User: The target is a cupredoxin from Pleosporales, and the binder is a nanobody. Both chains are numbered sequentially from their first residue.
Target sequence: MFSSTLVALAALPLAFAQYYPQANATSTYAPSASGTAAPAVQTVTVGLGGLIFTPDTIHAKAGEKIAFEFYPKNHSVVQADFDNPCNPSDNAIFSGFFPTTAPGPNEKTFEITVKDDKPIWLYCAALLPSPHCAQGMVAVINPP
Starting nanobody sequence: EVQLVESGGGLVQAGGSLRLSCVASGITLSSDWVAWYRQPPGNERDWVATIGGSKKFYADSVKGRFTVSRDNAKNTLYLQMNSLEPEDTATYYCWDALYEIWGQGTLVTVSS

Predicted starting complex, target first:
């Protein structure tokens, strides 16, 4: 007599596909985004745990907002041109400097609204204890 | 012995103008990121304007009314404030990014 081995239907991988399906289709059924404030506000931490943006790669569609939260000791968000890093571009996005006492975050945030799908190159212009941009404190919105 | 000293604050009527100065000693302002901040009474310090390299940046609330400039020969940062409003009432501070130091502040009061 054969013994049948009943196997777990632990195959729920299809459920994961439903979380990813058509982000590129942009319909994330943001019906709330159809002119309402369901604006997907992404949060980027600046200086949490080191000289870093977290995340340092951001994807956002036109109209979406990105909020930067600042952590100790002193950080900024500055737009640069790709071929001239660590220097502000013409008409650059610039947050100002956010000196922040531990543990953070700073009570003030900096927010931008993404205008299109083109890349936006960002860095921190703070200089102490050594230049943050030279230490790799950079980010990109909508990398090519 | 690095020091930033602001001056030029005072009482002015709405619609008026003031020019603030920040004189630096012990450092050279010519190549650094330098900024103006302001602290309204009972509130936190807000960013106003910055010179970084050859670029100038302004907070939205002052854009078109305030102009930041630097005179390297006098080692001085300026803030020209035009079309002043009561909401511009604050103590104005100079700040230097390299040393991360503040000036003592100069009070601007805008009366209606």
């Amino acid at each position: 007599m054969f013994s049948s081995t009943l196997v777990a239907l632990a195959a729920l991988p299809l459920a994961f596909a439903q979380y990813y399906p058509q982000a590129n289709a942009t319909s994330t059924y943001a019906p709330s985004a159809s002119g309402t404030a369901a604006p997907a506000v992404q949060t980027v931490t600046v200086g949490l745990g080191g000289l870093i943006f977290t995340p340092d790669t951001i994807h956002a569609k036109a109209g979406e907002k990105i909020a930067f939260e600042f952590y100790p000791k002193n950080h900024s968000v500055v737009q640069a041109d790709f071929d001239n890093p660590c220097n502000p571009s013409d008409n650059a996005i610039f947050s100002g400097f956010f000196p922040t006492t531990a543990p953070g975050p700073n009570e003030k945030t900096f927010e931008i609204t993404v205008k299109d799908d083109k890349p936006i190159w960002l860095y921190c212009a703070a200089l102490l204890p050594s230049p943050h941009c030279a230490q790799g404190m950079v980010a990109v919105i909508n990398p090519p | 012995e690095v020091q930033l000293v602001e001056s030029g604050g005072g009482l002015v009527q709405a619609g008026g103008s003031l020019r603030l100065s920040c004189v630096a000693s012990g450092i050279t302002l010519s190549s650094d990121w330098v900024a103006w901040y302001r602290q309204p009474p009972g509130n936190e310090r807000d960013w106003v304007a910055t010179i970084g390299g050859s670029k100038k940046f302004y907070a939205d609330s002052v854009k078109g009314r305030f102009t930041v400039s630097r005179d390297n020969a006098k080692n001085t940062l300026y803030l020209q404030m035009n079309s002043l409003e009561p909401e511009d009432t604050a103590t104005y501070y100079c700040w230097d990014a390299l040393y991360e130091i503040w000036g003592q502040g100069t009070l601007v009061t805008v009366s209606s």

Advisor: No lab measurement stands behind what follows: the structures are modelled, and each effect is called from how a structure prediction model scores the interface.

User: Consider K55D, in CDR2. Does it raise, lower or preserve predicted binding?

Advisor: It is predicted to preserve it, so the starting design stays the running best. There, the binder's Lys55 forms a salt bridge with the target's Asp90, hydrogen-bonds to the backbone of Pro88 and rests against both residues. Asp55 keeps only a marginal touch on Pro88. Elsewhere, Trp95 gains contact with Pro99 while Trp33 loses Val78. The salt bridge probably carries little weight here.

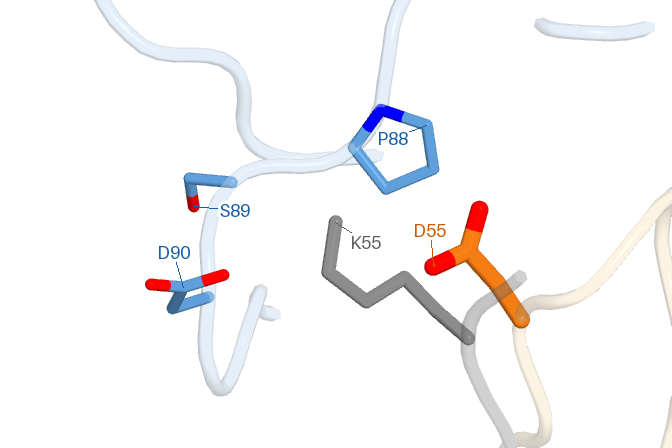
K55D beside the target's Pro88, Ser89 and Asp90, with the old side chain gray, the new one orange and the target's residues blue. Each close-up shows one of several predicted models, with close polar atoms joined by dashes; some don't hold up in repeat predictions, and the text doesn't count them.

User: Assess the mutant with W33Y in CDR1 plus L98F and Y99W in CDR3. Is it likely to gain or lose affinity?

Advisor: It is predicted to lose affinity, by a large margin, and is dropped. In the running best, Trp33 sits among the target's Val78, Pro88, Phe94, Phe97 and Ala125, Leu98 lies against Leu127, and Tyr99 just reaches Leu128. The mutant's modelled pose is too uncertain to read new contacts. Tyr33 is smaller than Trp33 and may fill that pocket less well, but the three substitutions can't be separated.

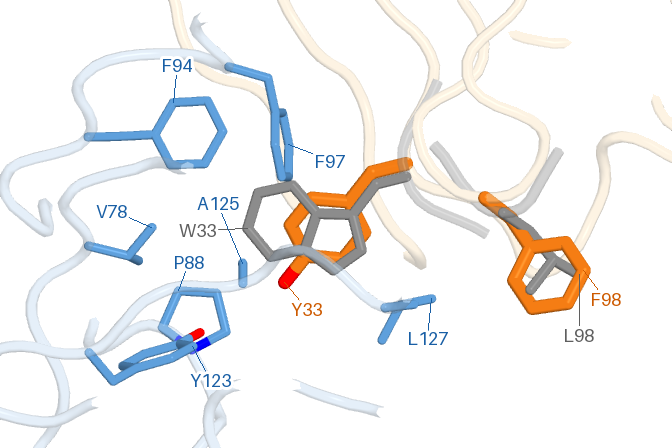
W33Y and L98F, with the target's Val78, Pro88, Phe94, Phe97, Tyr123, Ala125 and Leu127.

User: Evaluate A97P with E100Y, both in CDR3: better binder, worse binder or equivalent?

Advisor: A far worse binder, by prediction; the running best stands. Ala97 rests on the target's Phe97, while Glu100 hydrogen-bonds to Asn74 and contacts Asn74 and Leu128. No trustworthy pose replaces these. Tyr100 lacks glutamate's negative charge, which may matter beside Asn74, though Pro97 could equally be at fault.

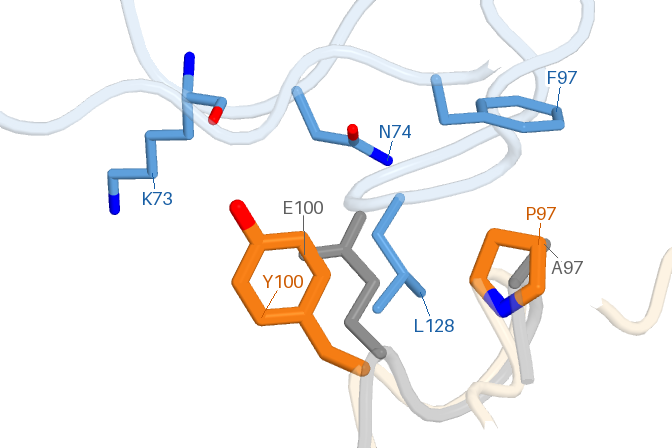
A97P and E100Y near the target's Lys73, Asn74, Phe97 and Leu128.

User: Is the mutant with Y99L and E100S, again in CDR3, predicted to bind more strongly?

Advisor: No, it is predicted to bind much more weakly, and neither change is kept. Tyr99 only grazes the target's Leu128, so Glu100, with its hydrogen bond to Asn74, has more contact to lose. Ser100 is polar but shorter and uncharged, and may not reach as well. The model is unsure of the new pose, and the pair leaves the blame shared.

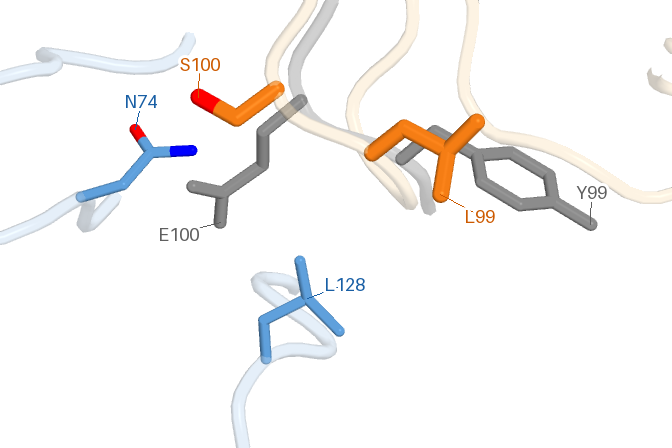
Y99L and E100S near the target's Asn74 and Leu128.

User: Consider T50Y in CDR2 with W95G and E100K in CDR3. Do they raise, lower or preserve predicted binding?

Advisor: They are predicted to lower it greatly, so the running best is unchanged. Thr50 lies against the target's Phe94, Trp95 covers Asn74 and Phe97, and Glu100 bonds to Asn74. The new arrangement can't be read with confidence. Glycine has no side chain to replace Trp95's broad aromatic surface, a plausible part of the loss, but no single substitution can be singled out.

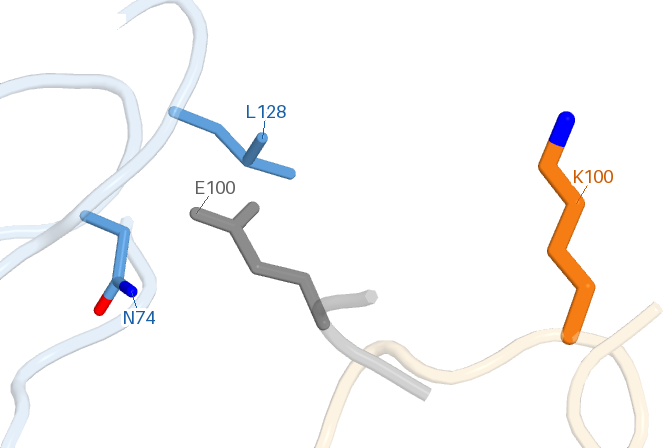
E100K, laid onto the earlier design's pose, near the target's Asn74 and Leu128.

User: Assess F57S in CDR2 together with E100L in CDR3. Is affinity likely to be gained or lost?

Advisor: Likely lost, and heavily, according to the prediction; the mutant is set aside. Phe57 is in contact with the target's Pro88 and Phe94, and Glu100 holds Asn74. Ser57 is small and polar, so it probably covers that greasy surface poorly, while Leu100 cannot make a side-chain hydrogen bond. The modelled pose is unsettled, and the two effects remain entangled.

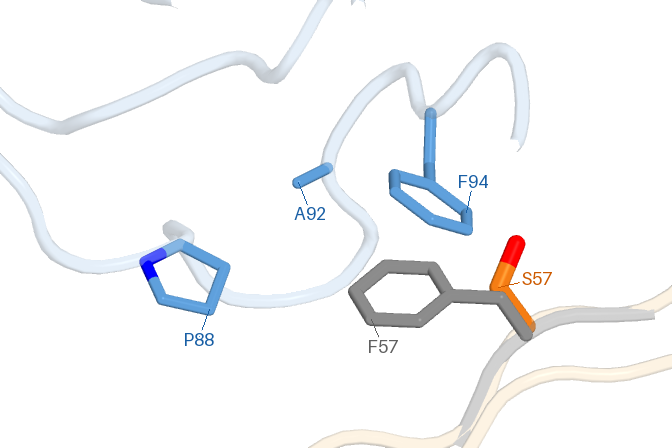
F57S, laid onto the earlier design's pose, near the target's Pro88, Ala92 and Phe94.

User: Evaluate G52F in CDR2 with A97L and E100Y in CDR3: better, worse or equivalent?

Advisor: Worse, by prediction, and not carried forward. Gly52 only skims the target's Pro88, Ala97 touches Phe97, and Glu100 has its hydrogen bond to Asn74. None of the replacements settles into a dependable pose. Tyr100 again removes the negative charge near Asn74, a possible cost, but Phe52 and Leu97 are confounded with it.

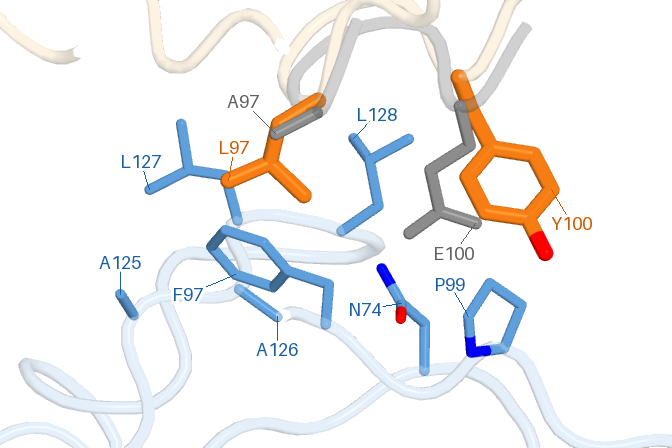
A97L and E100Y near the target's Asn74, Phe97, Pro99, Ala125, Ala126, Leu127 and Leu128.

User: Is the T50M mutant, a single substitution in CDR2, predicted to bind more strongly?

Advisor: No, it is predicted to bind far more weakly, and Thr50 stays. Thr50 sits against the target's Phe94. Met50 is longer, and may be too big for the space, though its own contacts can't be read because the pose is uncertain. This time the drop belongs to one substitution.

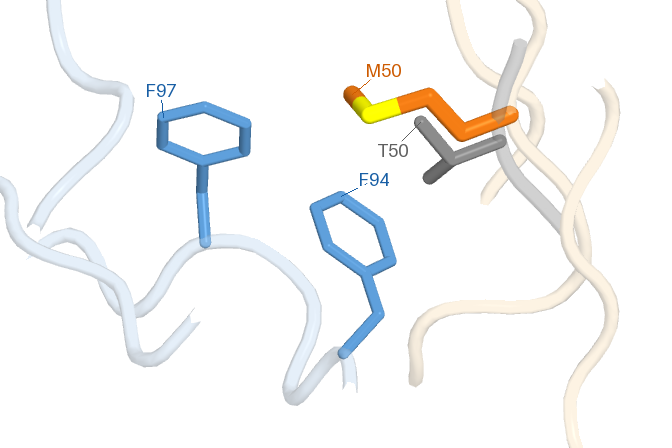
T50M near the target's Phe94 and Phe97.

User: Consider E100V alone, in CDR3. Does it raise, lower or preserve predicted binding?

Advisor: It is predicted to lower it, so Glu100 is retained. Glu100's hydrogen bond to the target's Asn74 and its firmer contacts with Asn74 and Leu128 give way to glancing touches on Asn74, Pro99 and Leu128. Leu98 does gain contact with Leu128, evidently without making up the difference. Valine's side chain cannot hydrogen-bond, which probably accounts for some of the loss.

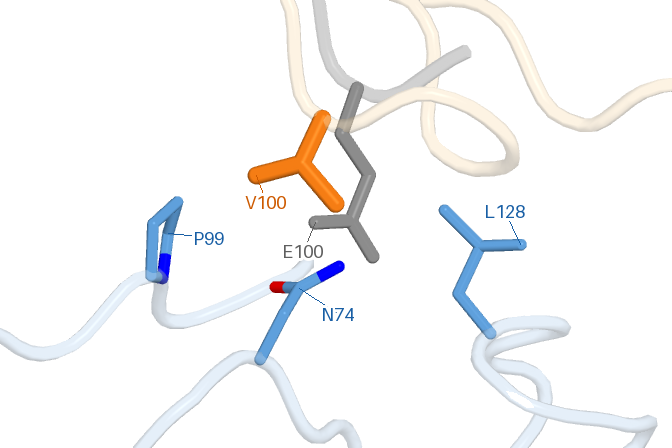
E100V near the target's Asn74, Pro99 and Leu128.

User: Assess A97N, also in CDR3. Is it likely to gain or lose affinity?

Advisor: It is predicted to gain affinity, by a large margin, and becomes the running best. Ala97 only rests on the target's Phe97. Asn97 keeps that contact and adds side-chain hydrogen bonds to Asn74 and to the backbone of Ala125; Trp95 also picks up Pro99. A polar amide can probably satisfy polar groups that alanine cannot.

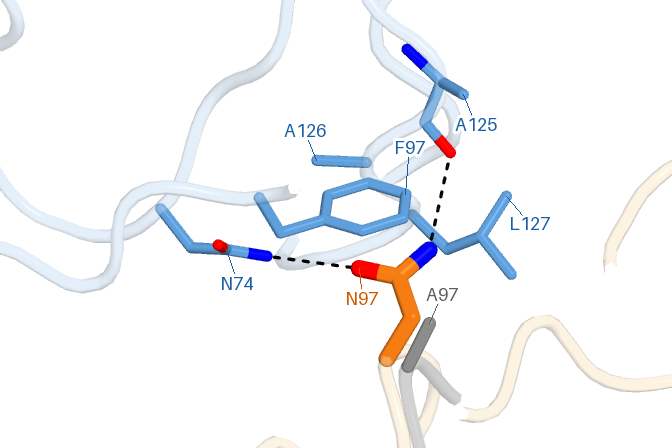
A97N near the target's Asn74, Phe97, Ala125, Ala126 and Leu127.

User: With Asn97 in place, evaluate T28N and D32H in CDR1 plus K55H in CDR2: better, worse or equivalent?

Advisor: Better, by prediction, and all three are carried forward. Residue 28 has no steady target contact before or after, and His32 just brushes the target's Leu127. His55 keeps contact with Pro88 but gives up lysine's salt bridge to Asp90 and its hydrogen bond to the Pro88 backbone. Asn97 trades its hydrogen bond to Asn74 for contact with Leu127. These contacts don't clearly explain the gain, and it can't be assigned to one substitution.

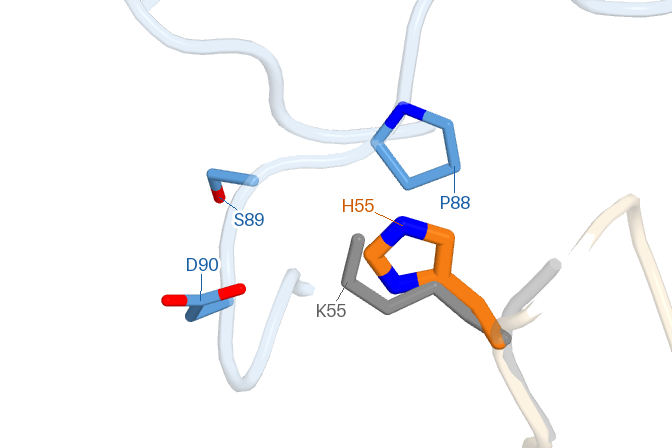
K55H near the target's Pro88, Ser89 and Asp90.

User: Is adding L98Y and E100T, both in CDR3, predicted to give stronger binding?

Advisor: No, much weaker binding is predicted, and the running best holds. Leu98 now only grazes the target's Leu127 and Leu128, while Glu100 still hydrogen-bonds to Asn74. Thr100 is shorter and uncharged, so it may not replace glutamate, but Tyr98 could also be responsible. The model commits to no clear pose.

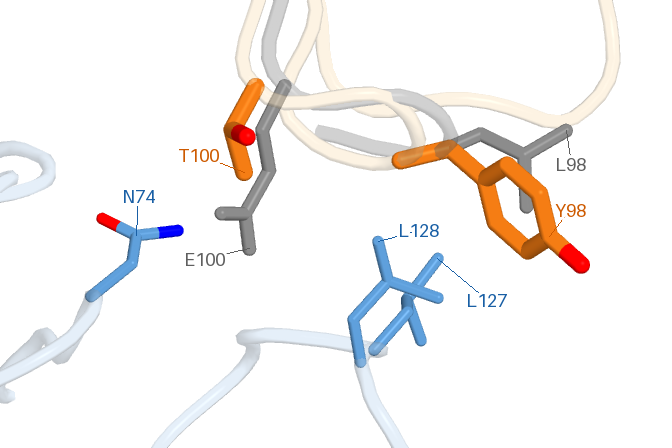
L98Y and E100T near the target's Asn74, Leu127 and Leu128.

User: Consider S30K alone, in CDR1. Does it raise, lower or preserve predicted binding?

Advisor: It is predicted to lower it greatly, so Ser30 stays for now. Neither Ser30 nor Lys30 has a steady contact with the target, so the contacts offer no explanation.

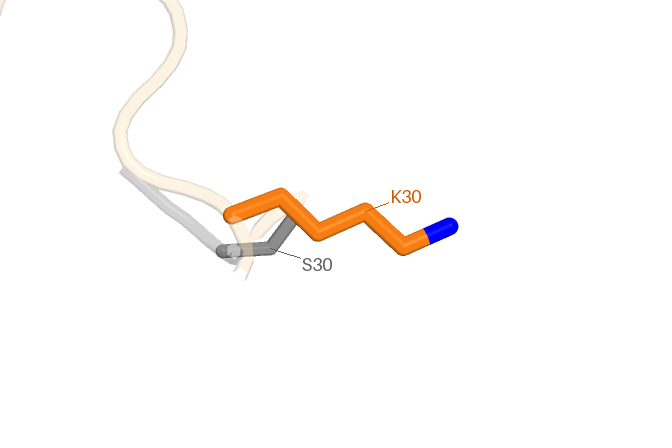
S30K, with no target residue close enough to be drawn.

User: Assess F57I in CDR2 with N97L in CDR3. Is affinity likely to be gained or lost?

Advisor: Likely lost, by a wide margin, in the prediction; both are rejected. Phe57 covers the target's Pro88 and Phe94. Asn97 contacts Phe97 and Leu127 and hydrogen-bonds to the Ala125 backbone, which leucine's side chain cannot do. Ile57 stays greasy but loses the aromatic ring. Either change could hurt, and the uncertain pose doesn't separate them.

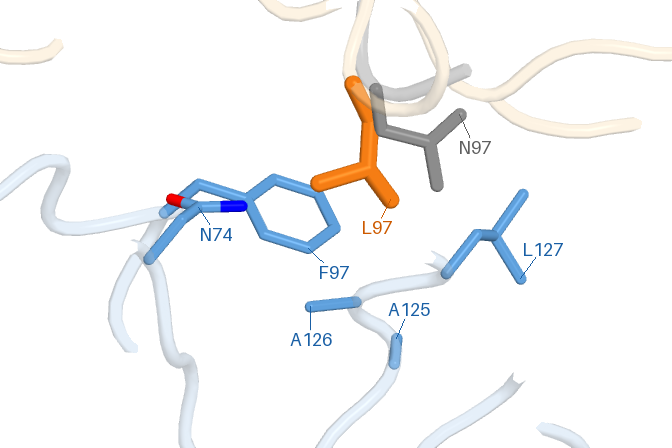
N97L, laid onto the earlier design's pose, near the target's Asn74, Phe97, Ala125, Ala126 and Leu127.

User: Evaluate T50H in CDR2 with L98I in CDR3: better, worse or equivalent?

Advisor: Far worse, by prediction, leaving the running best as it was. Thr50 lies on the target's Phe94, and Leu98 has only slight contact with Leu127 and Leu128. His50 is bulkier than threonine and may crowd the site, as Met50 may have done. Ile98 could contribute too, and no reliable new contacts emerge.

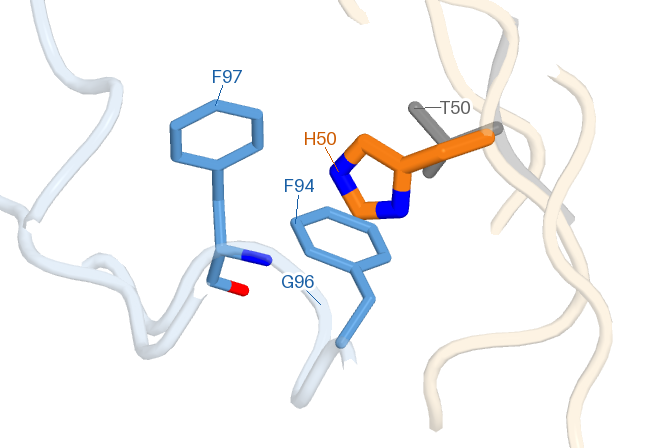
T50H, laid onto the earlier design's pose, near the target's Phe94, Gly96 and Phe97.

User: Is the mutant with L98Y and E100Y, in CDR3, predicted to bind more strongly?

Advisor: No, it is predicted to bind much more weakly, and is discarded. Glu100's hydrogen bond to the target's Asn74 is again at stake, along with Leu98's light touch on Leu127 and Leu128. Two large aromatic side chains may be hard to fit here, but the model gives no firm pose to confirm it.

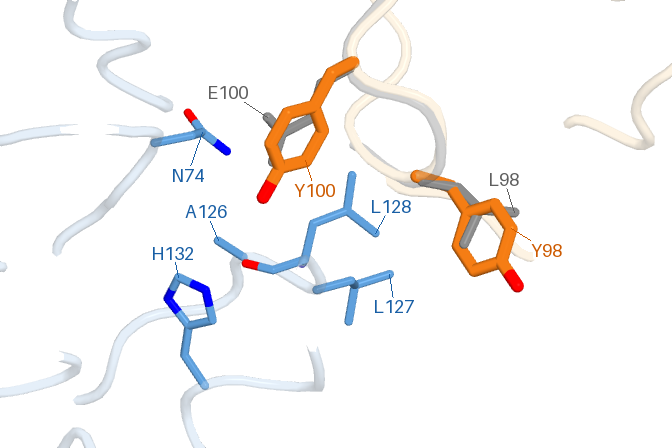
L98Y and E100Y, laid onto the earlier design's pose, near the target's Asn74, Ala126, Leu127, Leu128 and His132.

User: Consider T50K and F57L in CDR2 with N97H in CDR3. Do they raise, lower or preserve predicted binding?

Advisor: They are predicted to lower it greatly, and none is kept. Thr50 and Phe57 both contact the target's Phe94, Phe57 also covers Pro88, and Asn97 bonds to the Ala125 backbone. Leu57 lacks the aromatic ring, a likely handicap, but Lys50 and His97 changed alongside it and the resulting pose is unclear.

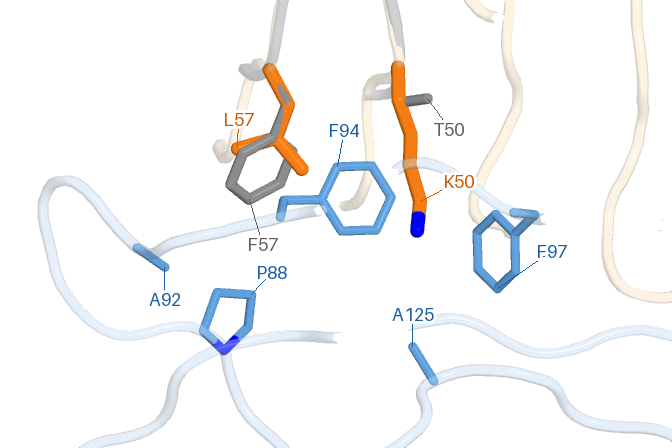
T50K and F57L, laid onto the earlier design's pose, near the target's Pro88, Ala92, Phe94, Phe97 and Ala125.

User: Assess S30K again, now paired with L98A in CDR3. Is affinity likely to be gained or lost?

Advisor: Likely gained, by prediction, and both substitutions are carried forward. Lys30 still has no steady target contact, and Ala98 grazes the target's Leu127 and Leu128 just as Leu98 did. Asn97 regains its hydrogen bond to Asn74 but loses contact with Leu127, and Arg45's backbone gives up its hydrogen bond to Lys108. Since S30K alone scored poorly, the smaller Ala98 seems to make the difference on this background, though L98A alone is untested.

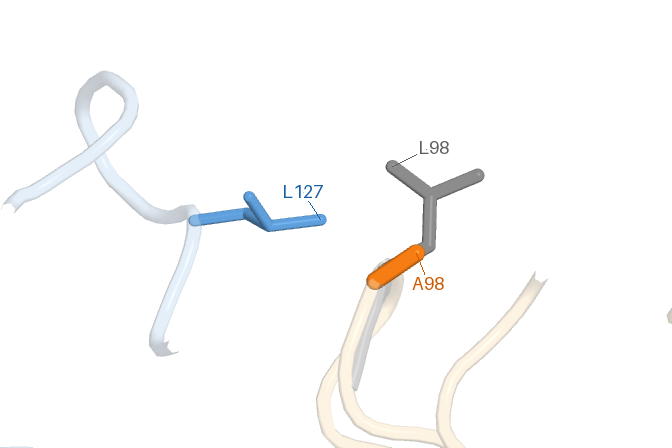
L98A near the target's Leu127.

User: Which design finishes best, and what separates it from the start?

Advisor: This last mutant does, with much stronger predicted binding than the starting design. It carries T28N, S30K, D32H, K55H, A97N and L98A.
Final nanobody sequence: EVQLVESGGGLVQAGGSLRLSCVASGINLKSHWVAWYRQPPGNERDWVATIGGSHKFYADSVKGRFTVSRDNAKNTLYLQMNSLEPEDTATYYCWDNAYEIWGQGTLVTVSS

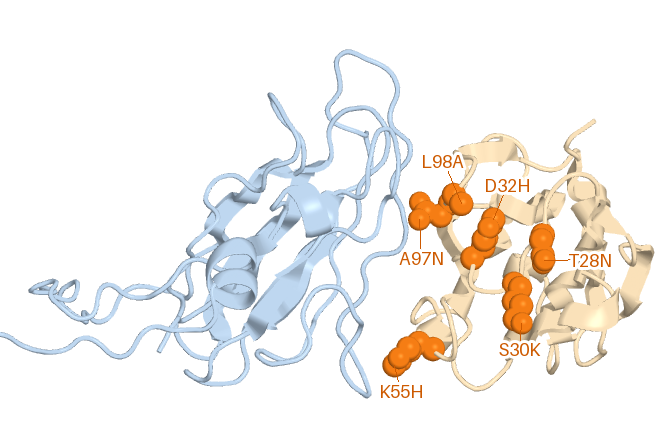
The whole final complex, target pale blue and binder pale orange, with the side chains that differ from the start as orange spheres.

User: So what does this target want from a binder?

Advisor: The predictions favor a greasy, aromatic face with a few well-placed polar groups. Trp33, Trp47, Phe57 and Trp95 cover the target's surface around Pro88, Phe94 and Phe97. Every replacement tried at 33, 57 or 95 came with a loss, though always alongside other changes; Trp47 was never varied. Position 50 favors compact threonine: methionine alone was costly, and larger residues fared no better in combinations.

In CDR3, Asn97 is the clearest gain, pairing contact on Phe97 with hydrogen bonding. Glu100 is best kept for its bond to Asn74: valine alone weakened predicted binding, and every other replacement sat in a losing combination. At 98, small alanine looks favorable beside Lys30, while Phe, Tyr and Ile appeared only in losing mutants.

Position 55 is tolerant, so its salt bridge to Asp90 seems dispensable. Lys30 is best avoided without Ala98. Asp46's salt bridge with the target's Lys108 and Tyr37's hydrogen bond to the Phe97 backbone persist in the final model, but neither was tested by substitution.